# Mutations in a minibinder against an IrrE N-terminal-like domain-containing protein

Target sequence, from Bacillaceae: MKYITTPLEDSIQKLYWRIGIKEPKHSIEDIATRLGISICYQKIPLSADGIIFIDPLQNKCKQREVFTHELGHVLQHVGVQLGMPEDFRHMQEAKARNFALHFTVPTFMLLELSMPKYRNQAVNLIAERFGVTHDFADERLLHYERQITGELFFEELLKGNESTEDYSPGEIDIYGDLPFYEQPDFKELIEEFKKNGATDDEIQDIIAQIKYKEDISQW

Starting binder sequence: SFISAYESWIDFLFFFMDEFRRIRRLIRRARRDGDRTLLRRARRELERLIEIYQEAKRSVRDDDREGRQFRAILRFVRRQLRRLARFYEAVSR

This is the structural model for those sequences.
């Protein structure tokens, strides 16, 4: 099985190559210098244009994690296309966290490790090798494990139970542009709702909501 | 309320349907242009949806009416994931 990288993982690898950094646990000061970003060692819970504030009293692992989280905000200032303010805020913080995990522990370096058999040993190795806290290493390893599991499930989908009901690739290409309520297997979903106890009134309400969402999604 | 349960399920369903459309467009464009980078992106996006589906599947614990309805949605989503995976494979050869 071959690990398939995400766009974020690819962009992080390109960034590391562009600034010439090849090893884990690289100095955050040198990273900042190569990126044209200033570090200010004061405990200020703010972000300013091109300046990252680091609490000088935190240990080195925590400082690295804070730096890479704030770096995620700095590099990912692109406007968000989602409509809601709450969704916007949650996405920004999720993006910054995801960036921190993958920048501090890059996939291309993680894949070069000989992973220990036991999970707690793997977490300890990551924490030591990349200079992060145990909790940070644990979360990063969880993301890696989820990605591997997704690959295995994809292979299971392709094997599939031999169902004669599946569309051919050409049919998927044609039918996928239809509104959801016009797709061939929508009727099967409605029948399953009925079998599971949905009343006629509930079914009509569900169909009305689906039509409404489909109509507004075109804009 | 009774409506709020179905709204949550329908939001979940439409999240997947929108993502399936977006990924299908990536696969079409990759096929049209012979663009392996777009194809690799489409594969990764499909695996992200698989992760979301698996998390949702693990969270369903009730045998009540609502749990059975949500499992029906999950079976439908799984079928769509399989169809997209097969489309990806047909293009990726």
């Amino acid at each position: 099985m071959k690990y398939i990288t995400t766009p974020l993982e690819d962009s992080i690898q390109k960034l590391y190559w562009r600034i010439g950094i090849k090893e884990p646990k690289h100095s955050i000061e040198d990273i900042a210098t190569r990126l044209g970003i200033s570090i200010c060692y004061q405990k200020i819970p703010l972000s300013a244009d091109g300046i990252i504030f680091i609490d000088p009293l935190q240990n080195k692992c925590k400082q690295r994690e804070v730096f890479t989280h704030e770096l995620g905000h700095v590099l990912q200032h692109v406007g968000v296309q989602l409509g809601m303010p709450e969704d916007f805020r949650h996405m920004q913080e999720a993006k910054a966290r995801n960036f921190a995990l993958h920048f501090t522990v890059p996939t291309f370096m993680l894949l070069e490790l000989s992973m220990p058999k036991y999970r707690n040993q793997a977490v300890n190795l990551i924490a030591e090798r990349f200079g992060v806290t145990h909790d940070f290493a644990d979360e990063r390893l969880l993301h890696y494990e989820r990605q591997i599991t997704g690959e295995l499930f994809f292979e299971e989908l392709l094997k599939g139970n031999e169902s004669t009901e599946d569309y051919s690739p050409g049919e998927i290409d044609i039918y996928g542009d239809l509104p959801f309520y016009e797709q061939p297997d929508f009727k099967e979903l409605i029948e399953e709702f009925k079998k599971n106890g949905a009343t006629d009134d509930e079914i009509q309400d569900i169909i009305a909501q689906i039509k409404y969402k489909e109509d507004i999604s075109q804009w | 309320s009774f409506i709020s349960a179905y709204e949550s399920w329908i939001d979940f369903l439409f999240f997947f349907m929108d993502e399936f459309r977006r990924i299908r467009r990536l696969i079409r464009r990759a096929r049209r242009d012979g663009d392996r980078t777009l194809l690799r992106r489409a594969r990764r996006e499909l695996e992200r949806l698989i992760e979301i589906y698996q998390e949702a599947k693990r969270s369903v614990r009730d045998d009540d009416r609502e749990g059975r309805q949500f499992r029906a949605i999950l079976r439908f989503v799984r079928r769509q994931l399989r169809r997209l995976a097969r489309f990806y494979e047909a293009v990726s050869r």

The site on this IrrE N-terminal-like domain-containing protein is mostly helical, with hydrophobic patches among many acidic residues. Binder helix 1 lies against target F180, I206 and I210, helix 2 against the target's N-terminus and R146 to L157, and helix 3 against target F154, L189 and F193. The binder has 93 residues, so higher numbers belong to the target, and lower-numbered target residues are labelled as such.

All structures and binding outcomes are computational estimates, and none has been measured. Each design mutates the parent sequence, meaning the best binder so far.

## The acidic edge and hydrophobic patches

Design 1 combines R28Q, Y53L, Q80N and E89K. In the parent, R28 forms salt bridges with D173 and D177, Y53 touches F153, Q80 hydrogen-bonds to D185, and E89 meets L158. Predicted binding is essentially unchanged, and the parent is kept. Q28 and N80 hydrogen-bond to D173 and D185 respectively, which may cushion the lost salt bridges and packing.

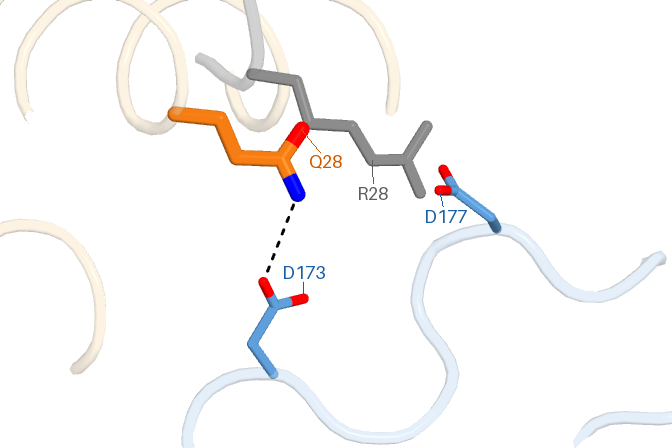
R28Q beside target D173 and D177, with the old side chain gray, the new one orange and target residues blue. Throughout, dashed lines are the polar contacts of just the one model drawn; the discussion ignores those that don't recur across predictions.

Design 2 carries A72G, R78M, L81F and A85F. A72 sits against E192 and F193, R78 against L157, and A85 against F154, while L81 grazes L157. Computed binding goes down. M78 and F85 find hydrophobic partners, but G72 scarcely reaches the target. Glycine may cost both packing and helix stability.

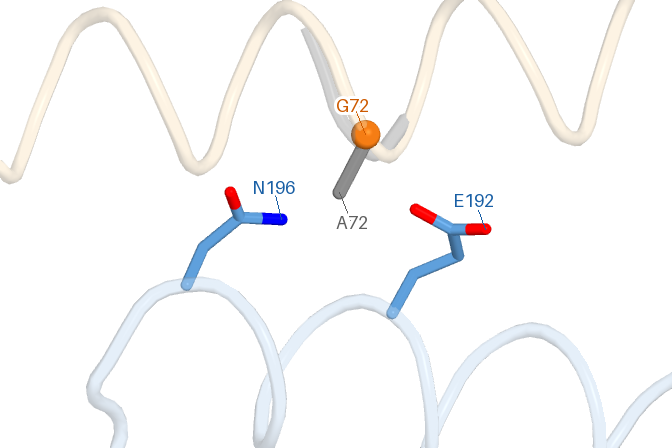
A72G near target E192 and N196, with the old binder overlaid on the new pose.

In design 3, F2W, L13Y, R44M and F76L alter contacts with E202 (F2), F180 (L13, F76), and target T5, T6 and Q147 (R44). The predicted effect is neutral. W2 and M44 disengage and L76 leaves F180, but Y13 reaches F186, L189 and I210, possibly compensating.

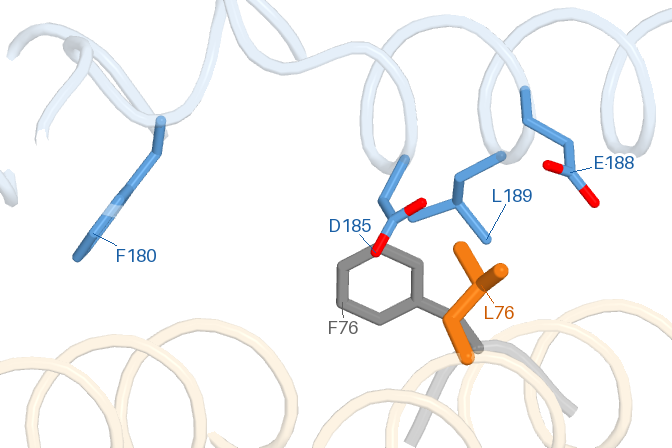
F76L among target F180, D185, E188 and L189.

Design 4 introduces F14T, I50Y, Q54W and A72K. F14 lies among F180, I210, K213 and E214, I50 and Q54 share F153, and A72 meets E192 and F193. This is expected to be a far weaker binder, and no reliable bound arrangement emerges. Enlarging packed side chains may crowd the interface, although no single mutation can be blamed.

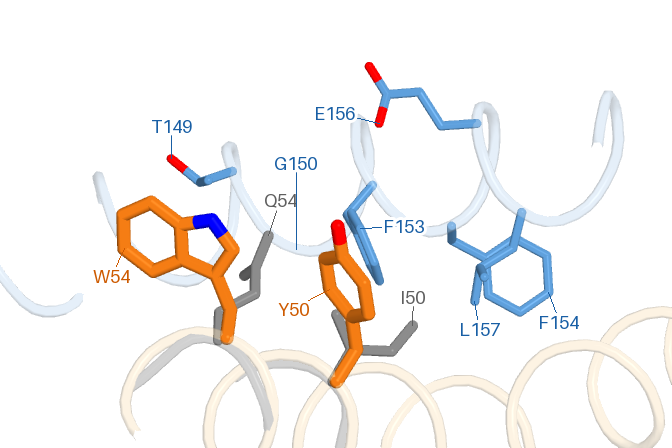
I50Y and Q54W, overlaid on the parent's pose, near target F153, F154 and L157.

## Polar contacts along helix 3 and its neighbors

Design 5 makes F14V, R40A, Q69N and R82K. Besides the F14 packing, these affect the R40 salt bridge to target D10, the Q69 bond to the F193 backbone, and the R82 links to L157 and D166. Computed binding holds about level. V14 retains F180 and K213, N69 bonds to N196, and K82 rests on L157 and G160. The lost salt bridges appear dispensable here.

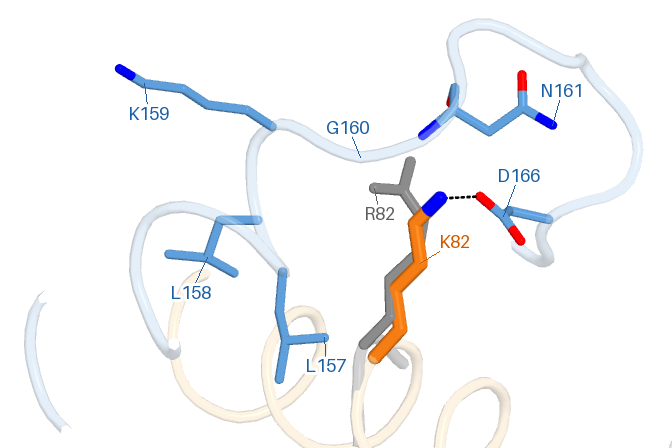
R82K near target L157, G160 and D166.

Design 6 joins F14V to E7N and R83Q. E7 grazes Q209, while R83 pairs with D185 and lies against Y167 and I172. Predicted binding is about the same. V14 keeps only K213, and Q83 preserves the packing without the charge, perhaps sufficient because binder R79 also pairs with D185.

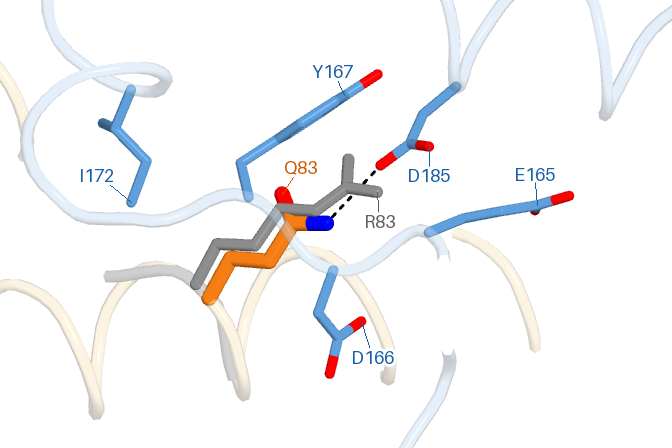
R83Q beside target Y167, I172 and D185.

Design 7 contains D11Y, R44T, R65V and A72W. D11 and R65 form salt bridges with K213 and E202, R44 bonds to Q147, and A72 faces F193. The predicted effect is strongly negative. The complex cannot be modelled with confidence, so crowding by tryptophan and the loss of charge pairs are only possible causes.

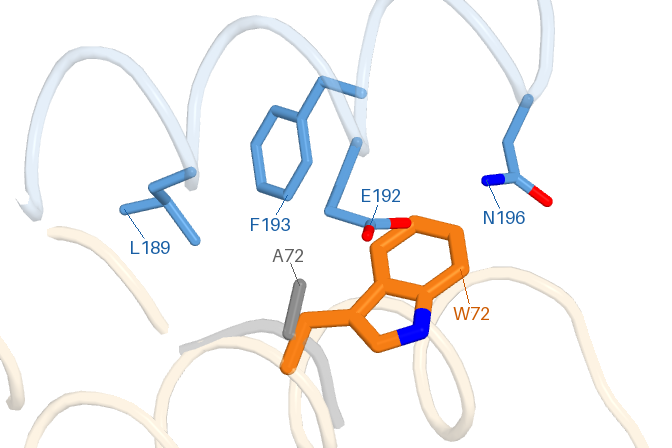
A72W near target L189, E192, F193 and N196.

## Peripheral packing and charge pairs

In design 8, Y6F, R31H, E51R and A85E replace residues touching I206, D173, R146 and F154, respectively. Predicted binding is reduced. The binder shifts, and of the new residues only F6 stays in contact. Arginine near R146 and glutamate near the F154 ring both seem poor chemical matches.

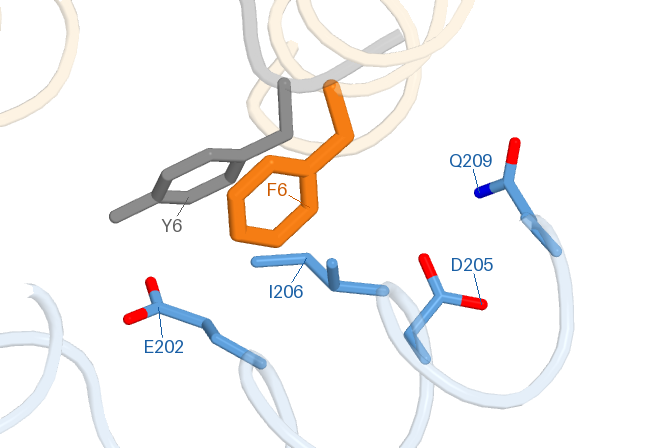
Y6F near target I206 and Q209, with the old binder overlaid on the new pose.

Design 9 combines E7S, R44E, I73E and A85F. E7 brushes Q209, R44 bonds to Q147, and I73 and A85 cover F193 and F154. A weaker binder is expected. The pose moves, E44 loses contact, and binder L13 and F14 leave F180. E73 remains against F193, where a charge is probably costly.

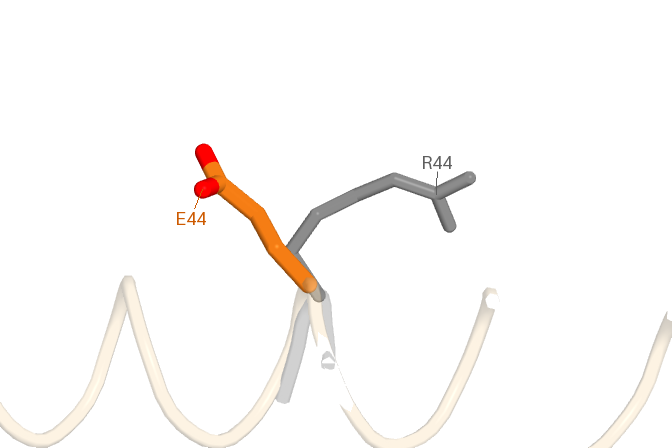
R44E, with the old binder overlaid on the new pose and no target residue close enough to draw.

Design 10 brings R41N, R43K, Y53G and R75Q. R41 grazes target P7, R43 pairs with E151, Y53 touches F153, and R75 pairs with E192. Computed binding falls. K43 keeps its salt bridge, whereas G53 and Q75 lose their partners. Since design 1 tolerates losing the Y53 contact, a helix loosened by glycine or the missing E192 pair is a likelier cause.

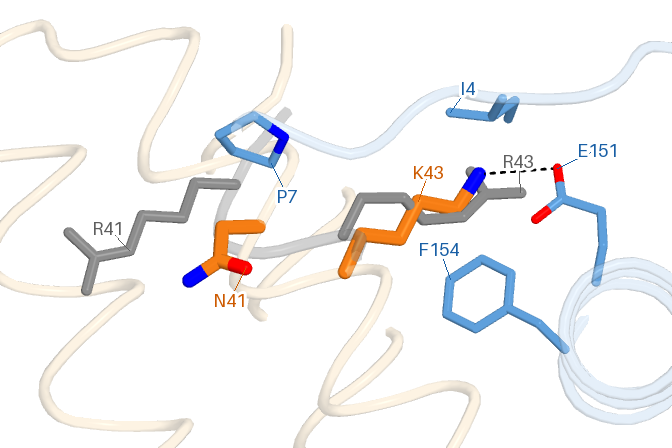
R43K and R41N near target I4, P7, E151 and F154.

Design 11 carries R21Q, R28Y, Q69H and R86V. The arginines pair with E214, D173/D177 and D166, respectively, and Q69 contacts F193 and N196. Predicted binding is roughly unchanged. H69 lies against F193, N196 and A198, and all these salt bridges disappear, suggesting that they contribute little.

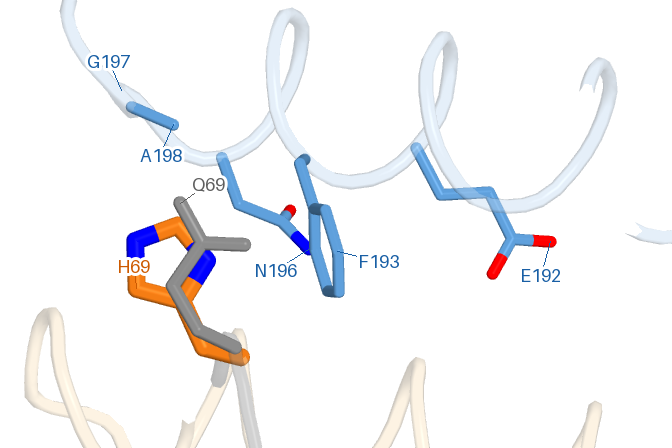
Q69H beside target F193, N196 and A198.

In design 12, Y6L, R68E and R78I change residues resting on I206, N196 and L157. The predicted effect is negative. Each replacement keeps its partner, so local contacts do not explain the result. Elsewhere, helix 1 loses bonds to the D173 and G176 backbone and meets target F88 and M91.

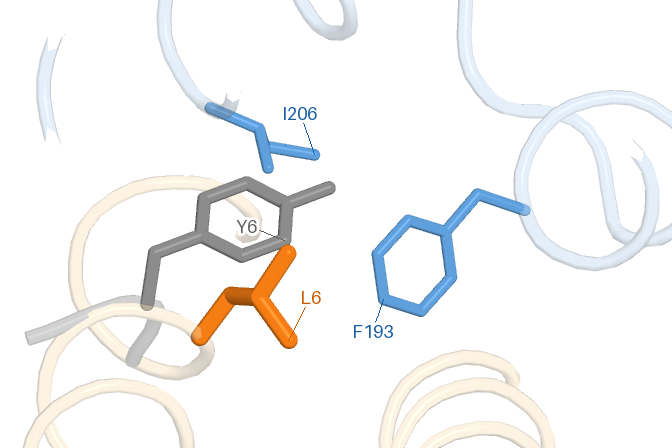
Y6L near target F193 and I206, with the old binder overlaid on the new pose.

## Helix 2 and the surface around target R146 to L157

Design 13 groups F14V, R43K, R44Y and Q69N. F14 contacts the F180 patch, R43 pairs with E151, R44 spans target T5, T6 and Q147, and Q69 meets F193. Computed binding stays about level, so the starting sequence remains the parent. Y44 settles on target T6 and P7, while K43 and N69 keep their main partners, apparently an even exchange.

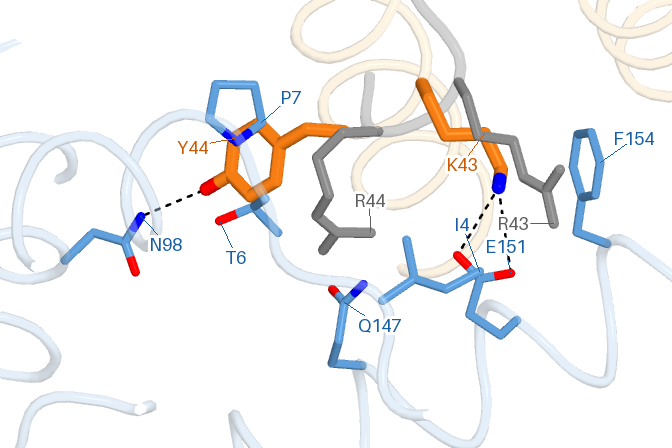
R44Y and R43K near target T6, P7, Q147 and E151.

Design 14 makes R22M, R41E, R44Y and E47Y. R22 has no stable contact, R41 grazes target P7, R44 bonds to Q147, and E47 sits against the similarly charged E151. Predicted binding is improved, and this becomes the parent sequence. Y47 hydrogen-bonds to E151 and covers Q147, G150 and F154, Y44 bonds to R146, and E41 rests on target P7. Replacing repulsion with a hydrogen bond plausibly helps, though E47Y is not isolated, and the like-charge contact also vanishes without benefit in designs 1 and 2.

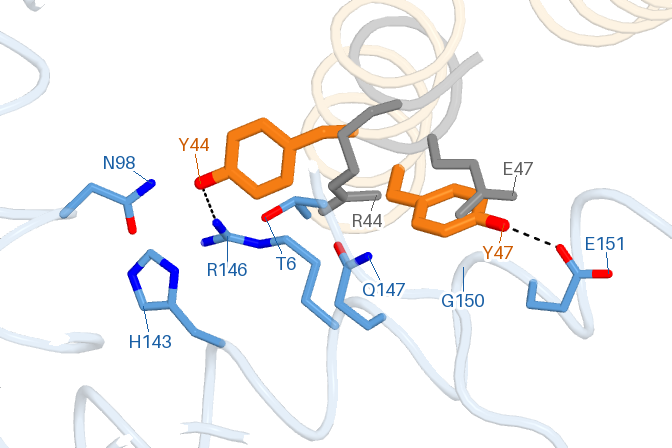
E47Y and R44Y near target T6, R146, Q147, G150 and E151.

Design 15 applies Y47N, E51A and Q69N to this parent, where Y47 bonds to E151, E51 pairs with R146, and Q69 bonds to the F193 backbone. Computed binding goes up, and all three mutations are carried forward. N47 hydrogen-bonds to Q147 and E151, A51 fits against R146 and T149, and N69 bonds to N196. Smaller side chains may let helix 2 sit closer, as Y44 gains contact with Q147 and I50 with G150. Q69N, also present in two neutral designs, seems less likely to be responsible.

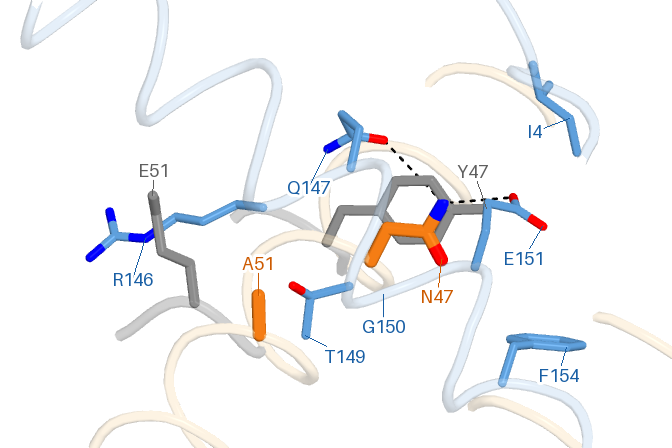
Y47N and E51A against target R146, Q147, T149 and E151.

Design 16 introduces W9F, L81F and R82K. W9 lacks a stable partner, L81 grazes L157, and R82 bonds to the L157 backbone and touches E162. This is expected to be a weaker binder. F81 reaches F153 and L157 and K82 bonds to G160, but N47 loses packing. The added bulk at 81 may unseat helix 2.

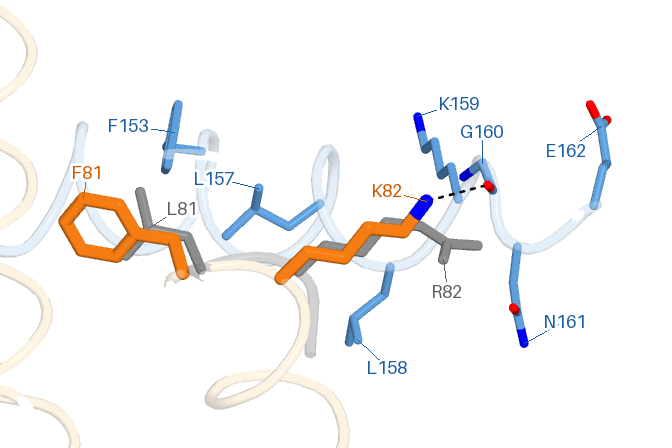
R82K and L81F near target F153, L157, G160 and E162.

Design 17 combines R48Y, A51Y and R75D. R48 brushes R146 and Q147, A51 meets R146 and T149, and R75 pairs with E192. Predicted binding is reduced. Both tyrosines lie on R146, which loses its contacts with binder I52 and E55, and D75 disengages. Displacement around R146 and repulsion from E192 could each contribute.

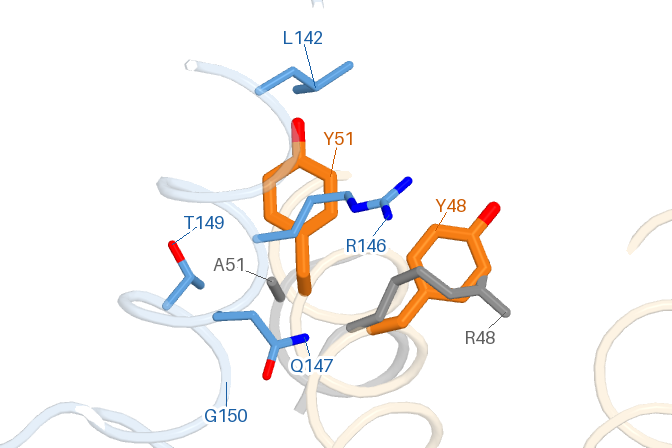
A51Y and R48Y near target R146, Q147 and T149.

## The whole interface

Design 15 is the best overall and is predicted to bind far better than the start. It carries R22M, R41E, R44Y, E47N, E51A and Q69N.

Final binder sequence: SFISAYESWIDFLFFFMDEFRMIRRLIRRARRDGDRTLLREARYELNRLIAIYQEAKRSVRDDDREGRNFRAILRFVRRQLRRLARFYEAVSR

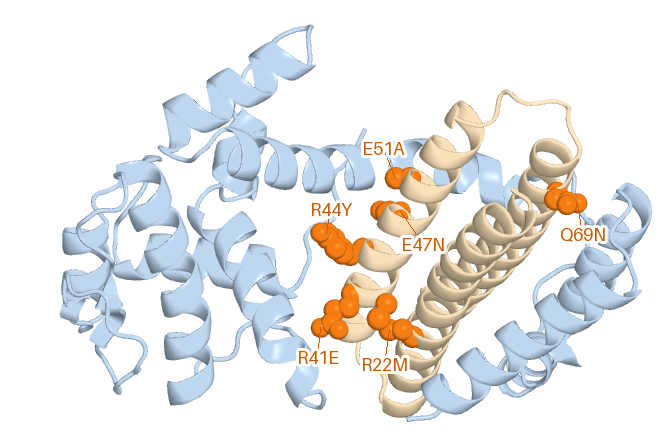
The final complex, with the target pale blue, the binder pale orange and side chains that differ from the start as orange spheres.

The predictions favor a neutral hydrogen-bonding residue at binder position 47, facing Q147 and E151, together with a small residue at 51 and, in the best design, tyrosine at 44. Hydrophobic contact comes from I10, L13, M17 and F76 around F180, L189 and I210, from L46 and I50 on F154, and from I73 on F193. The predictions also favor keeping Y6, the small A72 and A85, R75 opposite E192, and R78 and L81 near L157. Positions 14, 21, 28, 69, 83 and 86 accept at least some substitutions.

Because mutations always come in groups, these preferences are inferences. With that caution, the predictions argue against glycine within the helices, bulky residues at 51, 72 or 85, acids against F154 or F193, and like charges facing R146, E151 or E192.